# Refining a Nanobody Interface on Toxin RelE

The target was the bacterial toxin RelE.

Target sequence: MRHCRMIKFMKTKPITVVETSVFTRRADKILGEEGRKAVIDFLANNPLAGDEIPETGGVRKVRISARGKGKSGGARVIYYYLDDDMPLFALLIYGKDEQDDMTAEQKKIVSKLAASIKGSHRRRKVK

Starting nanobody, numbered sequentially from its first residue: DVQLQASGGGSVQAGGSLRLSCVASQNIFEFYIVGWYRQVPGSQRERVALILDDVTDYAGSVEGRFTISRDNAKNSIYLQMNNLKPEDSAVYYCRASSGRDYWGQGTQVTVSS

Predicted starting complex, target first:
């Protein structure tokens, strides 16, 4: 029975963020090292900021602004967050000028990755 | 710039096997969504198999017969194709994608009855 916002405000530390190799490499290229760190810090403190992508089992998309470029900006971060008992997983990133939306193929394989992550977490909790 | 070189195609009788290889000019496959596509003349390229991190996804028509794998030490991905059928005849292309696409030049697979 939850009816009090104080429960959410009583978290004392950011969630651990785990990056896929795909995310790390692309985020460095799109945002630079400092920009990637800022995104990771943002997600660690704001795991619910992104919108859930339908039919993906909890995969979310959030738009990140690219500051300091002056030409084009904006990146989309694709991540998986279930709850505070496991890390948030930064899965993919792409620039606004590279893609508008995830392709059906990307959604399908990203959903499989999220399910695999969830399955691993469930085995640890049951044990 | 990144270049992908596909190889391993050829002619085989139905029921046979082939193994396709794709070698990248740089160590990239761990950092991209990677996989294999195929195209019959006059048709769109269709997805055959993908890898992201440690998960795979297959087209229904090849499920249980084809296996995609990755060897990061060799900058390579592979497609093991078993129990080949005439409808598997196509040009097979490897792809690495993370917003921008890199494609191999293709390798022809021909399966005869």
């Amino acid at each position: 029975m939850r009816h009090c916002r104080m429960i959410k405000f009583m978290k004392t530390k950011p969630i651990t963020v785990v990056e896929t190799s795909v995310f790390t490499r692309r985020a460095d290229k799109i945002l630079g090292e400092e920009g990637r760190k800022a995104v990771i810090d943002f997600l660690a403190n704001n795991p619910l900021a992104g919108d859930e992508i339908p039919e993906t089992g909890g995969v979310r998309k959030v738009r990140i602004s690219a500051r300091g470029k002056g030409k084009s900006g904006g990146a989309r971060v694709i991540y998986y967050y279930l709850d505070d008992d496991m890390p948030l997983f930064a899965l993919l990133i792409y620039g606004k000028d590279e893609q508008d939306d995830m392709t059906a193929e990307q959604k399908k394989i990203v959903s499989k990755l999220a399910a695999s992550i969830k399955g691993s977490h469930r085995r640890r909790k049951v044990k | 710039d990144v270049q992908l070189q596909a190889s391993g195609g050829g002619s085989v009788q139905a029921g046979g096997s082939l193994r396709l290889s794709c070698v990248a000019s740089q160590n990239i496959f761990e950092f991209y969504i990677v996989g294999w596509y195929r195209q019959v003349p006059g048709s769109q390229r269709e997805r055959v198999a993908l890898i992201l991190d440690d998960v795979t996804d297959y087209a229904g028509s090849v499920e249980g017969r084809f296996t995609i794998s990755r060897d990061n030490a060799k900058n390579s991905i592979y497609l093991q194709m078993n129990n080949l059928k005439p409808e598997d005849s196509a040009v097979y292309y490897c792809r690495a994608s993370s917003g921008r696409d890199y494609w191999g030049q293709g390798t022809q697979v021909t399966v005869s009855s």

All structures and binding effects described here were inferred by computation; none was observed in an experiment.

## The start of CDR2

The first mutant carried glutamate in place of Ile51, in the binder's CDR2. The mutation was predicted to be harmful, and the best design so far remained the starting one. Ile51 had made only a light contact with the target's Ile109, and Glu51 held no lasting contact with the target at all. A plausible reason is that a charged carboxylate gains little beside a greasy isoleucine, whereas the original side chain was at least compatible with it.

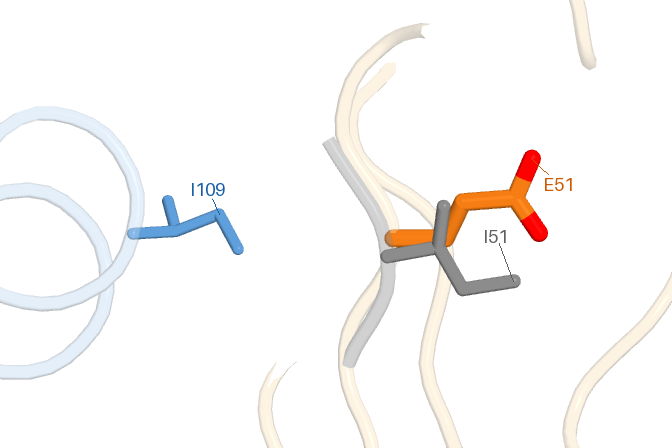
Glutamate in place of Ile51, near the target's Ile109; the old side chain is gray, the new one orange and the target's residues blue. In every panel, a dashed line is a polar contact in that particular model; some don't hold up in repeat predictions, and the text doesn't count them.

## CDR1 and the tip of CDR3

The next mutant combined aspartate in place of Glu30, in CDR1, with threonine in place of Ser98, in CDR3. Predicted affinity was higher, and both mutations were carried forward. Glu30 had hydrogen-bonded to the target's Ser21; Asp30 instead formed a salt bridge with the target's Arg25. At position 98, serine had packed on Arg26 and made a backbone hydrogen bond to it. Threonine still packed on Arg26 and also reached the target's Leu92 and Tyr94. The gain may reflect the new charge pairing, the extra methyl group of threonine, or both, since the two mutations were never separated.

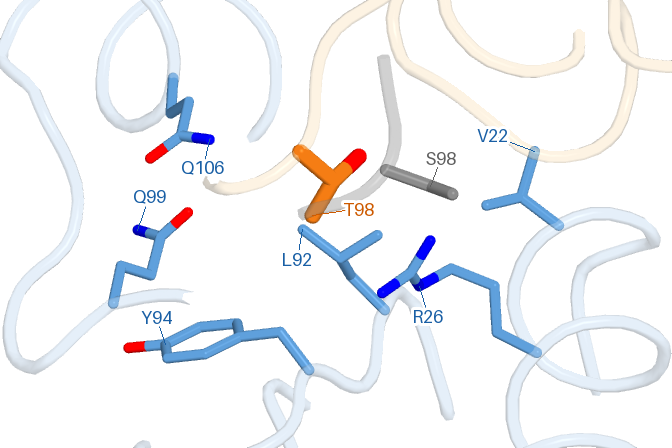
Threonine in place of Ser98, with the target's Arg26, Leu92 and Tyr94 among the residues drawn.

Two neighbouring CDR1 residues changed together in the following mutant: phenylalanine in place of Tyr32 and tyrosine in place of Ile33. The pair was predicted to be strongly harmful and was not kept. Phe32 actually packed on more of the target than Tyr32 had, touching Arg26, Ile93 and Tyr94. Tyr33, however, kept only the contact with the target's Gln106 and lost the one with Ile109. Nearby, Asp30 exchanged its packing on Arg25 for a salt bridge with the target's Lys29. The loss of nonpolar contact at Ile109 may have contributed, but the mutant does not show which mutation did the damage.

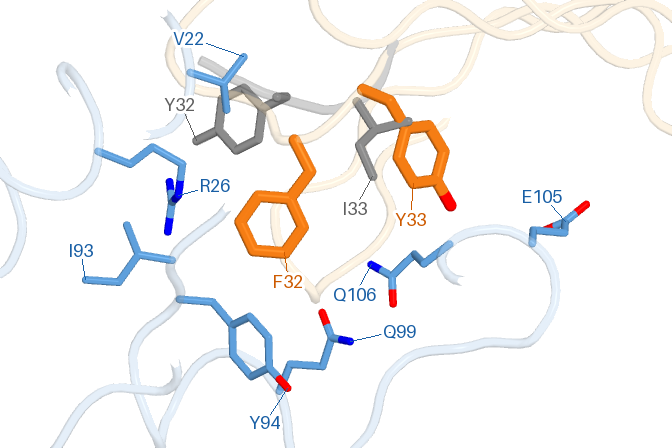
Phenylalanine in place of Tyr32 and tyrosine in place of Ile33, with the target's Arg26, Tyr94 and Gln106 among the residues drawn.

## The CDR3 loop

Threonine in place of Ser97 gave a mutant with higher predicted affinity, and it became the best design so far. Ser97 had made no lasting contact with the target, while Thr97 hydrogen-bonded to the target's Gln106. Other contacts shifted too. The binder's Tyr32 gained a hydrogen bond to Arg26 and Arg100 began to pack on Glu98, whereas backbone hydrogen bonds from Asn27 and Phe31 disappeared, as did a salt bridge between Arg95 and the target's Glu105. The new polar contact at Gln106 probably helped, although serine also has a hydroxyl, so the contacts do not fully explain why threonine was needed.

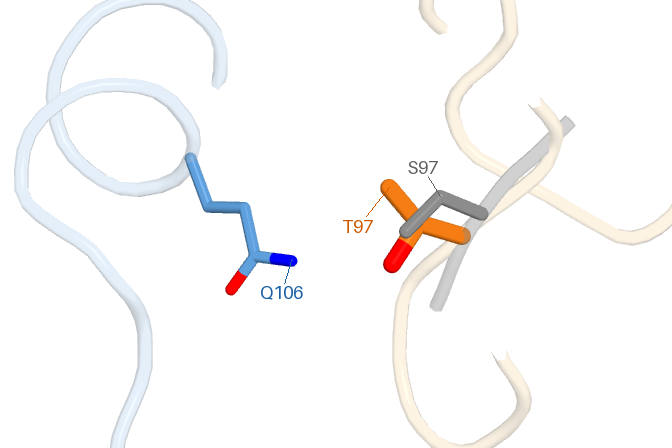
Threonine in place of Ser97, beside the target's Gln106.

The next mutant paired serine in place of Thr56, in CDR2, with proline in place of Arg95, at the base of CDR3. Predicted affinity was much lower, and the previous design was retained. Thr56 had made a backbone hydrogen bond to the target's Lys112, and Arg95 had lightly touched Glu105. The mutant's complex was not modelled with enough certainty for its new contacts to be read. Proline restricts the backbone and removes arginine's positive charge, so it is the more drastic substitution, but the blame cannot be assigned.

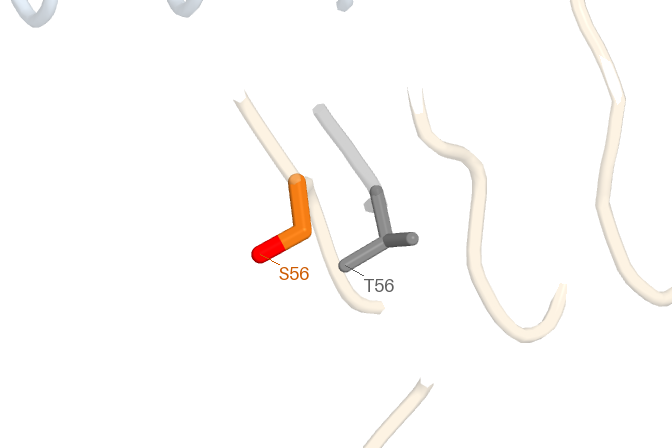
Serine in place of Thr56, with no target residue close enough to be drawn.

Serine in place of Gly99, in CDR3, was predicted to be strongly harmful and was set aside. Gly99 had made a backbone hydrogen bond to the target's Gln99. Ser99 lost that bond and packed on the target's Glu98 instead. Around it, Phe31 let go of Arg25 and Arg26, while Phe29 picked up contacts with Ser21 and Arg25. Even a small side chain, it seems, could disturb a place where the binder's backbone met the target directly.

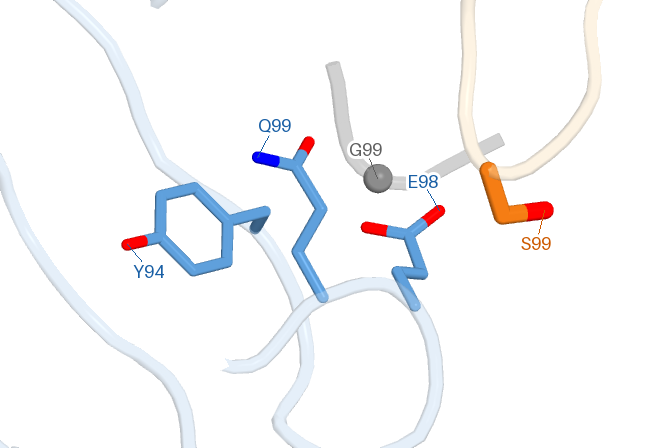
Serine in place of Gly99, near the target's Tyr94, Glu98 and Gln99.

A mutant with leucine in place of Gly99 fared no better: predicted affinity was again much lower than for the best design so far, which stayed unchanged. The backbone hydrogen bond to the target's Gln99 was again what stood to be lost, but the model gave no reliable placement for Leu99. Leucine is far bulkier than glycine and nonpolar, which likely suited it poorly to the polar neighbourhood of Glu98 and Gln99.

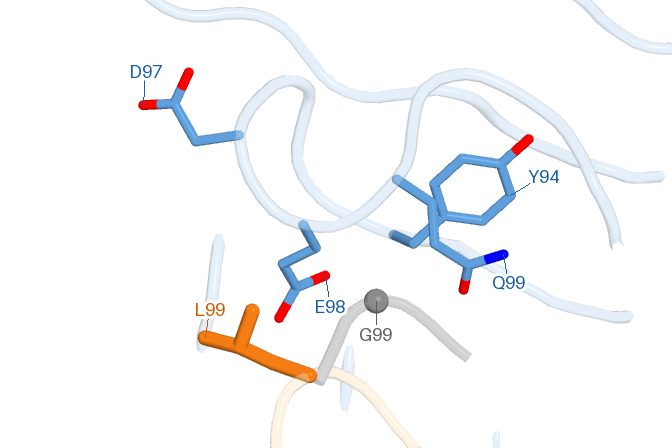
Leucine in place of Gly99, near the target's Tyr94, Glu98 and Gln99.

## The hydrophobic contact of CDR2

Phenylalanine in place of Leu52, in CDR2, was predicted to be strongly harmful, and the mutation was not carried forward. Leu52 had packed on five nonpolar target residues: Val22, Leu92, Ile109, Val110 and Leu113. Phe52 kept all of them except Val110. Elsewhere, Tyr32 lost its hydrogen bond to and packing on the target's Arg26, and Val55 lost Ile109. Phenylalanine is just as greasy as leucine, so its larger, flat ring may simply have fitted less well among these residues.

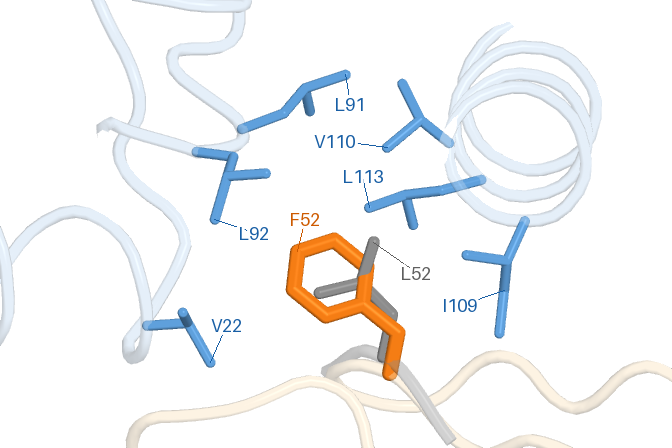
Phenylalanine in place of Leu52, among the target's Val22, Leu92, Ile109, Val110 and Leu113.

The same phenylalanine in place of Leu52 was then joined by arginine in place of Tyr32, in CDR1. For this double mutant, too, predicted affinity was much lower, and the best design so far stood. Tyr32 had hydrogen-bonded to the target's Arg26 and packed on it, but no trustworthy contacts could be read for either new residue. Arginine would bring a second positive charge towards Arg26, which is unlikely to help. Since Phe52 was already harmful alone, the share due to Arg32 remains unknown.

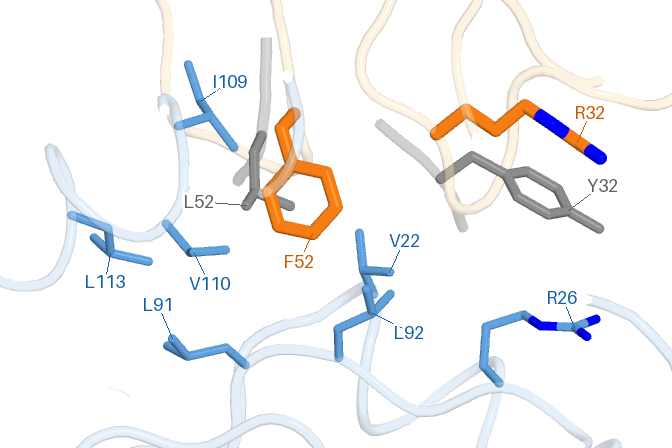
Phenylalanine in place of Leu52 and arginine in place of Tyr32, with the target's Arg26, Leu92 and Ile109 among the residues drawn.

## The hydrophobic contact of CDR1

Serine in place of Ile33, in CDR1, was predicted to be strongly harmful, so isoleucine was kept. Ile33 had packed on the target's Gln106 and Ile109. The model did not place Ser33 confidently, so its replacement contacts are unknown. Serine is smaller and more polar, and would be expected to offer Ile109 much less nonpolar surface.

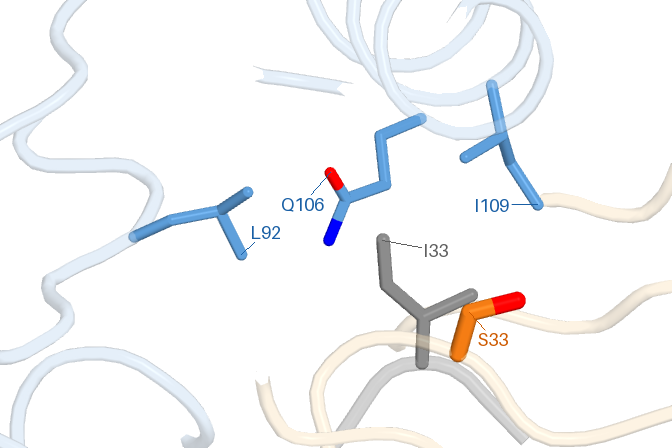
Serine in place of Ile33, near the target's Leu92, Gln106 and Ile109.

## CDR2 revisited

Glutamate in place of Asp53, in CDR2, was predicted to be helpful, and this mutant became the best design so far. Asp53 had packed only on the target's Thr20. Glu53 kept that contact, added packing on Ser21 and Leu113, and its side chain hydrogen-bonded to the backbone of Ser21 and Val22. Both residues carry the same negative charge, so the likely advantage of glutamate was its longer side chain, which reached more of the target.

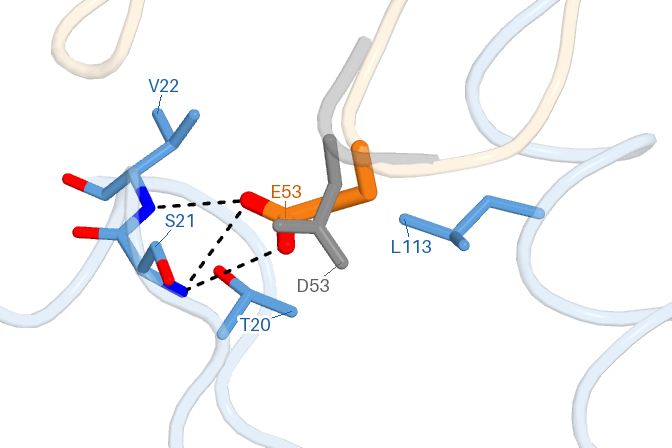
Glutamate in place of Asp53, near the target's Thr20, Ser21, Val22 and Leu113.

Alanine in place of Leu52 lowered predicted affinity greatly and was rejected. Of leucine's five target contacts, Ala52 retained only Ile109. The disturbance spread, with Thr98 losing its packing on the target's Tyr94 and Gly99 its backbone hydrogen bond to Gln99. The simplest inference is that alanine was too short to fill the space leucine had occupied.

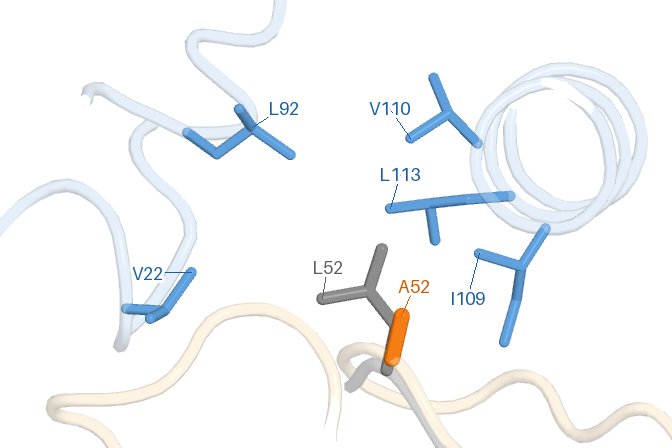
Alanine in place of Leu52, among the target's Val22, Leu92, Ile109, Val110 and Leu113.

A further mutant placed tryptophan at position 52, in place of Leu52, together with asparagine in place of Thr98, in CDR3. It was predicted to be strongly harmful, and neither mutation was kept. Leu52 still had its five nonpolar partners before the change, and Thr98 packed on the target's Tyr94. No dependable contacts were modelled for the new residues. Tryptophan is much larger than leucine and may have been too bulky here, but asparagine's part was not isolated.

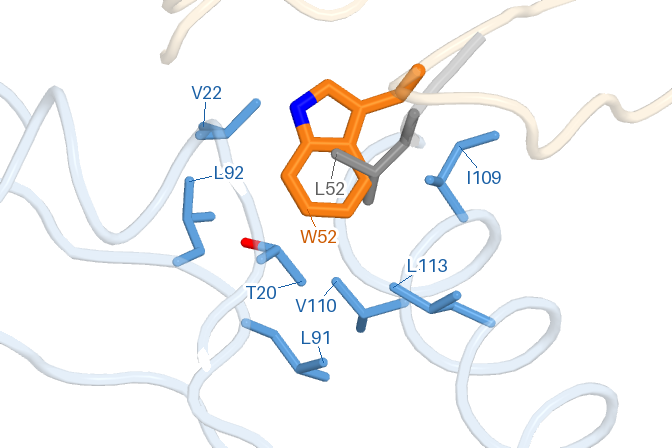
Tryptophan in place of Leu52, with the target's Val22, Leu92, Ile109 and Leu113 among the residues drawn.

## Between CDR1 and CDR3

Proline in place of Ile33 and aspartate in place of Arg100, in CDR3, were tested as a pair. Predicted affinity was much lower, and the best design so far was unchanged. Ile33 had packed on the target's Gln106 and Ile109. Arg100 had formed a salt bridge with the target's Glu98, despite lying close to the like-charged Arg26. The mutant's contacts could not be read with confidence. Aspartate would set a negative charge near Glu98 where a positive one had been, a probable handicap, though proline may have been just as damaging.

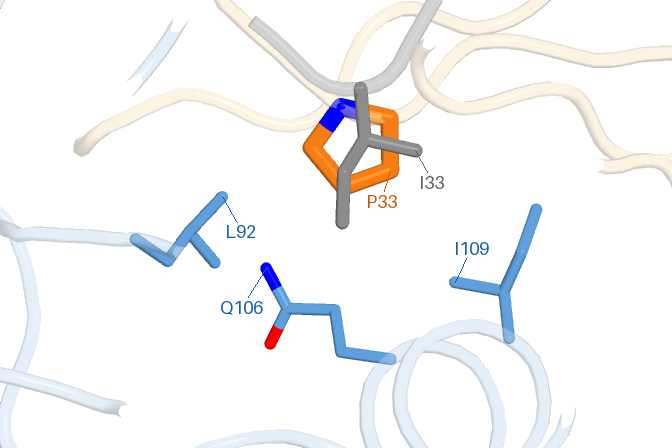
Proline in place of Ile33, near the target's Leu92, Gln106 and Ile109.

Proline in place of Gly99 was likewise predicted to be strongly harmful, and glycine was retained. Pro99 packed on the target's Tyr94 and Glu98 but lost the backbone hydrogen bond to Gln99. The neighbouring Arg100 also lost its salt bridge with Glu98, while Arg95 regained one with Glu105. Proline has no backbone N–H and is more rigid than glycine, so it was probably a poor replacement where the backbone itself made the contact.

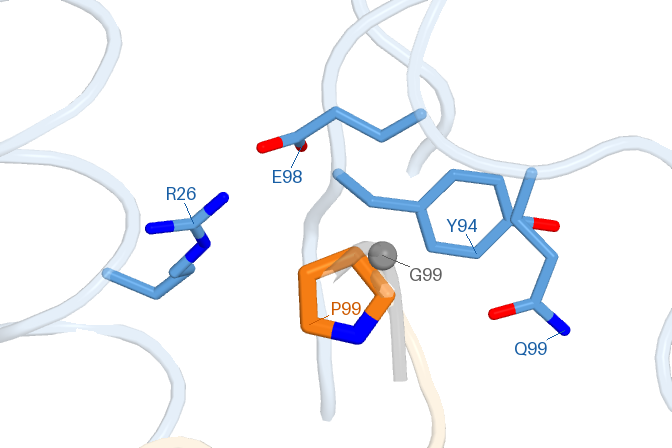
Proline in place of Gly99, near the target's Arg26, Tyr94, Glu98 and Gln99.

Serine in place of Ile33 was tried again, now with Glu53 present. The mutation was once more predicted to be strongly harmful and was not adopted. This time the contacts were readable: Ser33 held none with the target, whereas Ile33 had packed on Gln106 and Ile109. Tyr32 also lost its packing on Arg26, and Thr98 its packing on Tyr94. The result supports the earlier inference that a small polar side chain cannot replace isoleucine's nonpolar bulk.

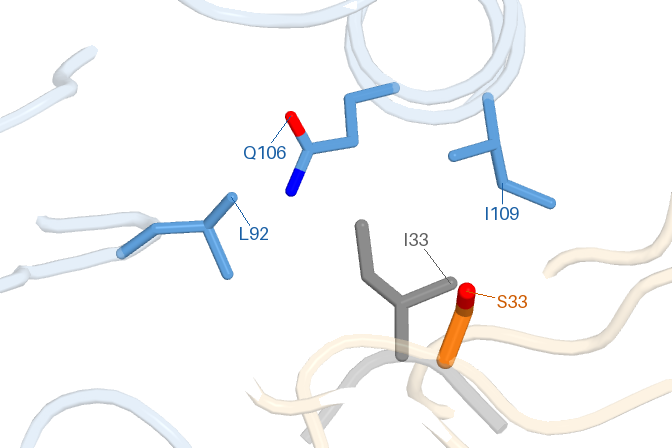
Serine in place of Ile33 in the design carrying Glu53, near the target's Leu92, Gln106 and Ile109.

Glutamine in place of Arg100 was predicted to be harmless: affinity was about the same as for the best design so far, and arginine was kept. Arg100 had paired its charge with the target's Glu98 while sitting near the like-charged Arg26. Gln100 still packed on Glu98 and exchanged the salt bridge for a hydrogen bond. Losing the attraction to Glu98 may have been offset by relief from the repulsion at Arg26.

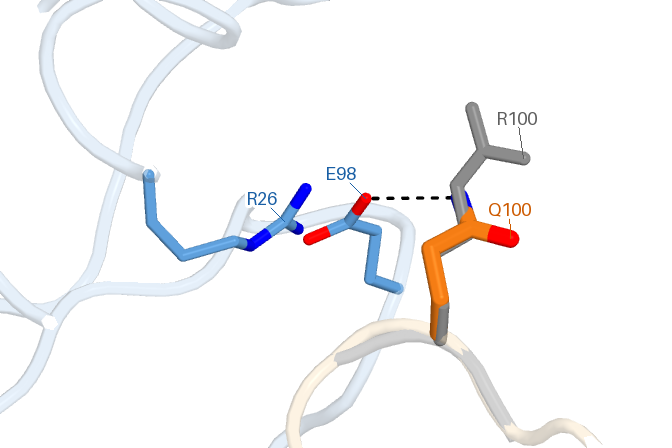
Glutamine in place of Arg100, near the target's Arg26 and Glu98.

## The assembled interface

The best design overall carried four mutations relative to the start: Asp30, Glu53, Thr97 and Thr98. Its predicted affinity was far higher than that of the starting nanobody, and its interface was modelled with confidence.

Final nanobody: DVQLQASGGGSVQAGGSLRLSCVASQNIFDFYIVGWYRQVPGSQRERVALILEDVTDYAGSVEGRFTISRDNAKNSIYLQMNNLKPEDSAVYYCRATTGRDYWGQGTQVTVSS

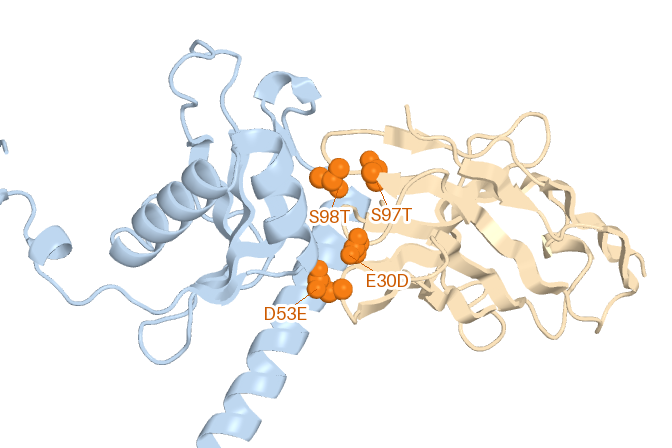
The whole final complex, with the target pale blue, the binder pale orange and the side chains that differ from the start shown as orange spheres.

## What RelE wants from a binder

The predictions favored a nonpolar centre surrounded by polar and charged contacts. Leucine at position 52 was the clearest requirement, because it met the target's Val22, Leu92, Ile109, Val110 and Leu113 together. Alanine and phenylalanine each failed there alone, and tryptophan failed alongside another mutation. Position 33 favored isoleucine against Gln106 and Ile109. Serine failed there twice, while tyrosine and proline failed only in combinations. A charge at position 51, beside the same Ile109, was also best avoided.

Around this centre, glutamate at position 53 was favored over aspartate for its reach to Ser21 and Val22, and threonine at position 97 over serine, with a hydrogen bond to Gln106. Asp30, facing Arg25, and Thr98, near Tyr94, arrived together, so their separate value is uncertain. Position 99 favored glycine, whose backbone met the target's Gln99; serine, leucine and proline were all predicted to be harmful. Position 100 accepted either arginine or glutamine opposite Glu98, while aspartate failed only in company with Pro33.

Tyr32, Thr56 and Arg95 were altered only in combinations, so their individual importance remains open. For Tyr32, contact with Arg26 is a reason for caution about adding positive charge. The predictions therefore favored preserving Leu52, Ile33 and Gly99 and seeking improvement in the polar residues around them.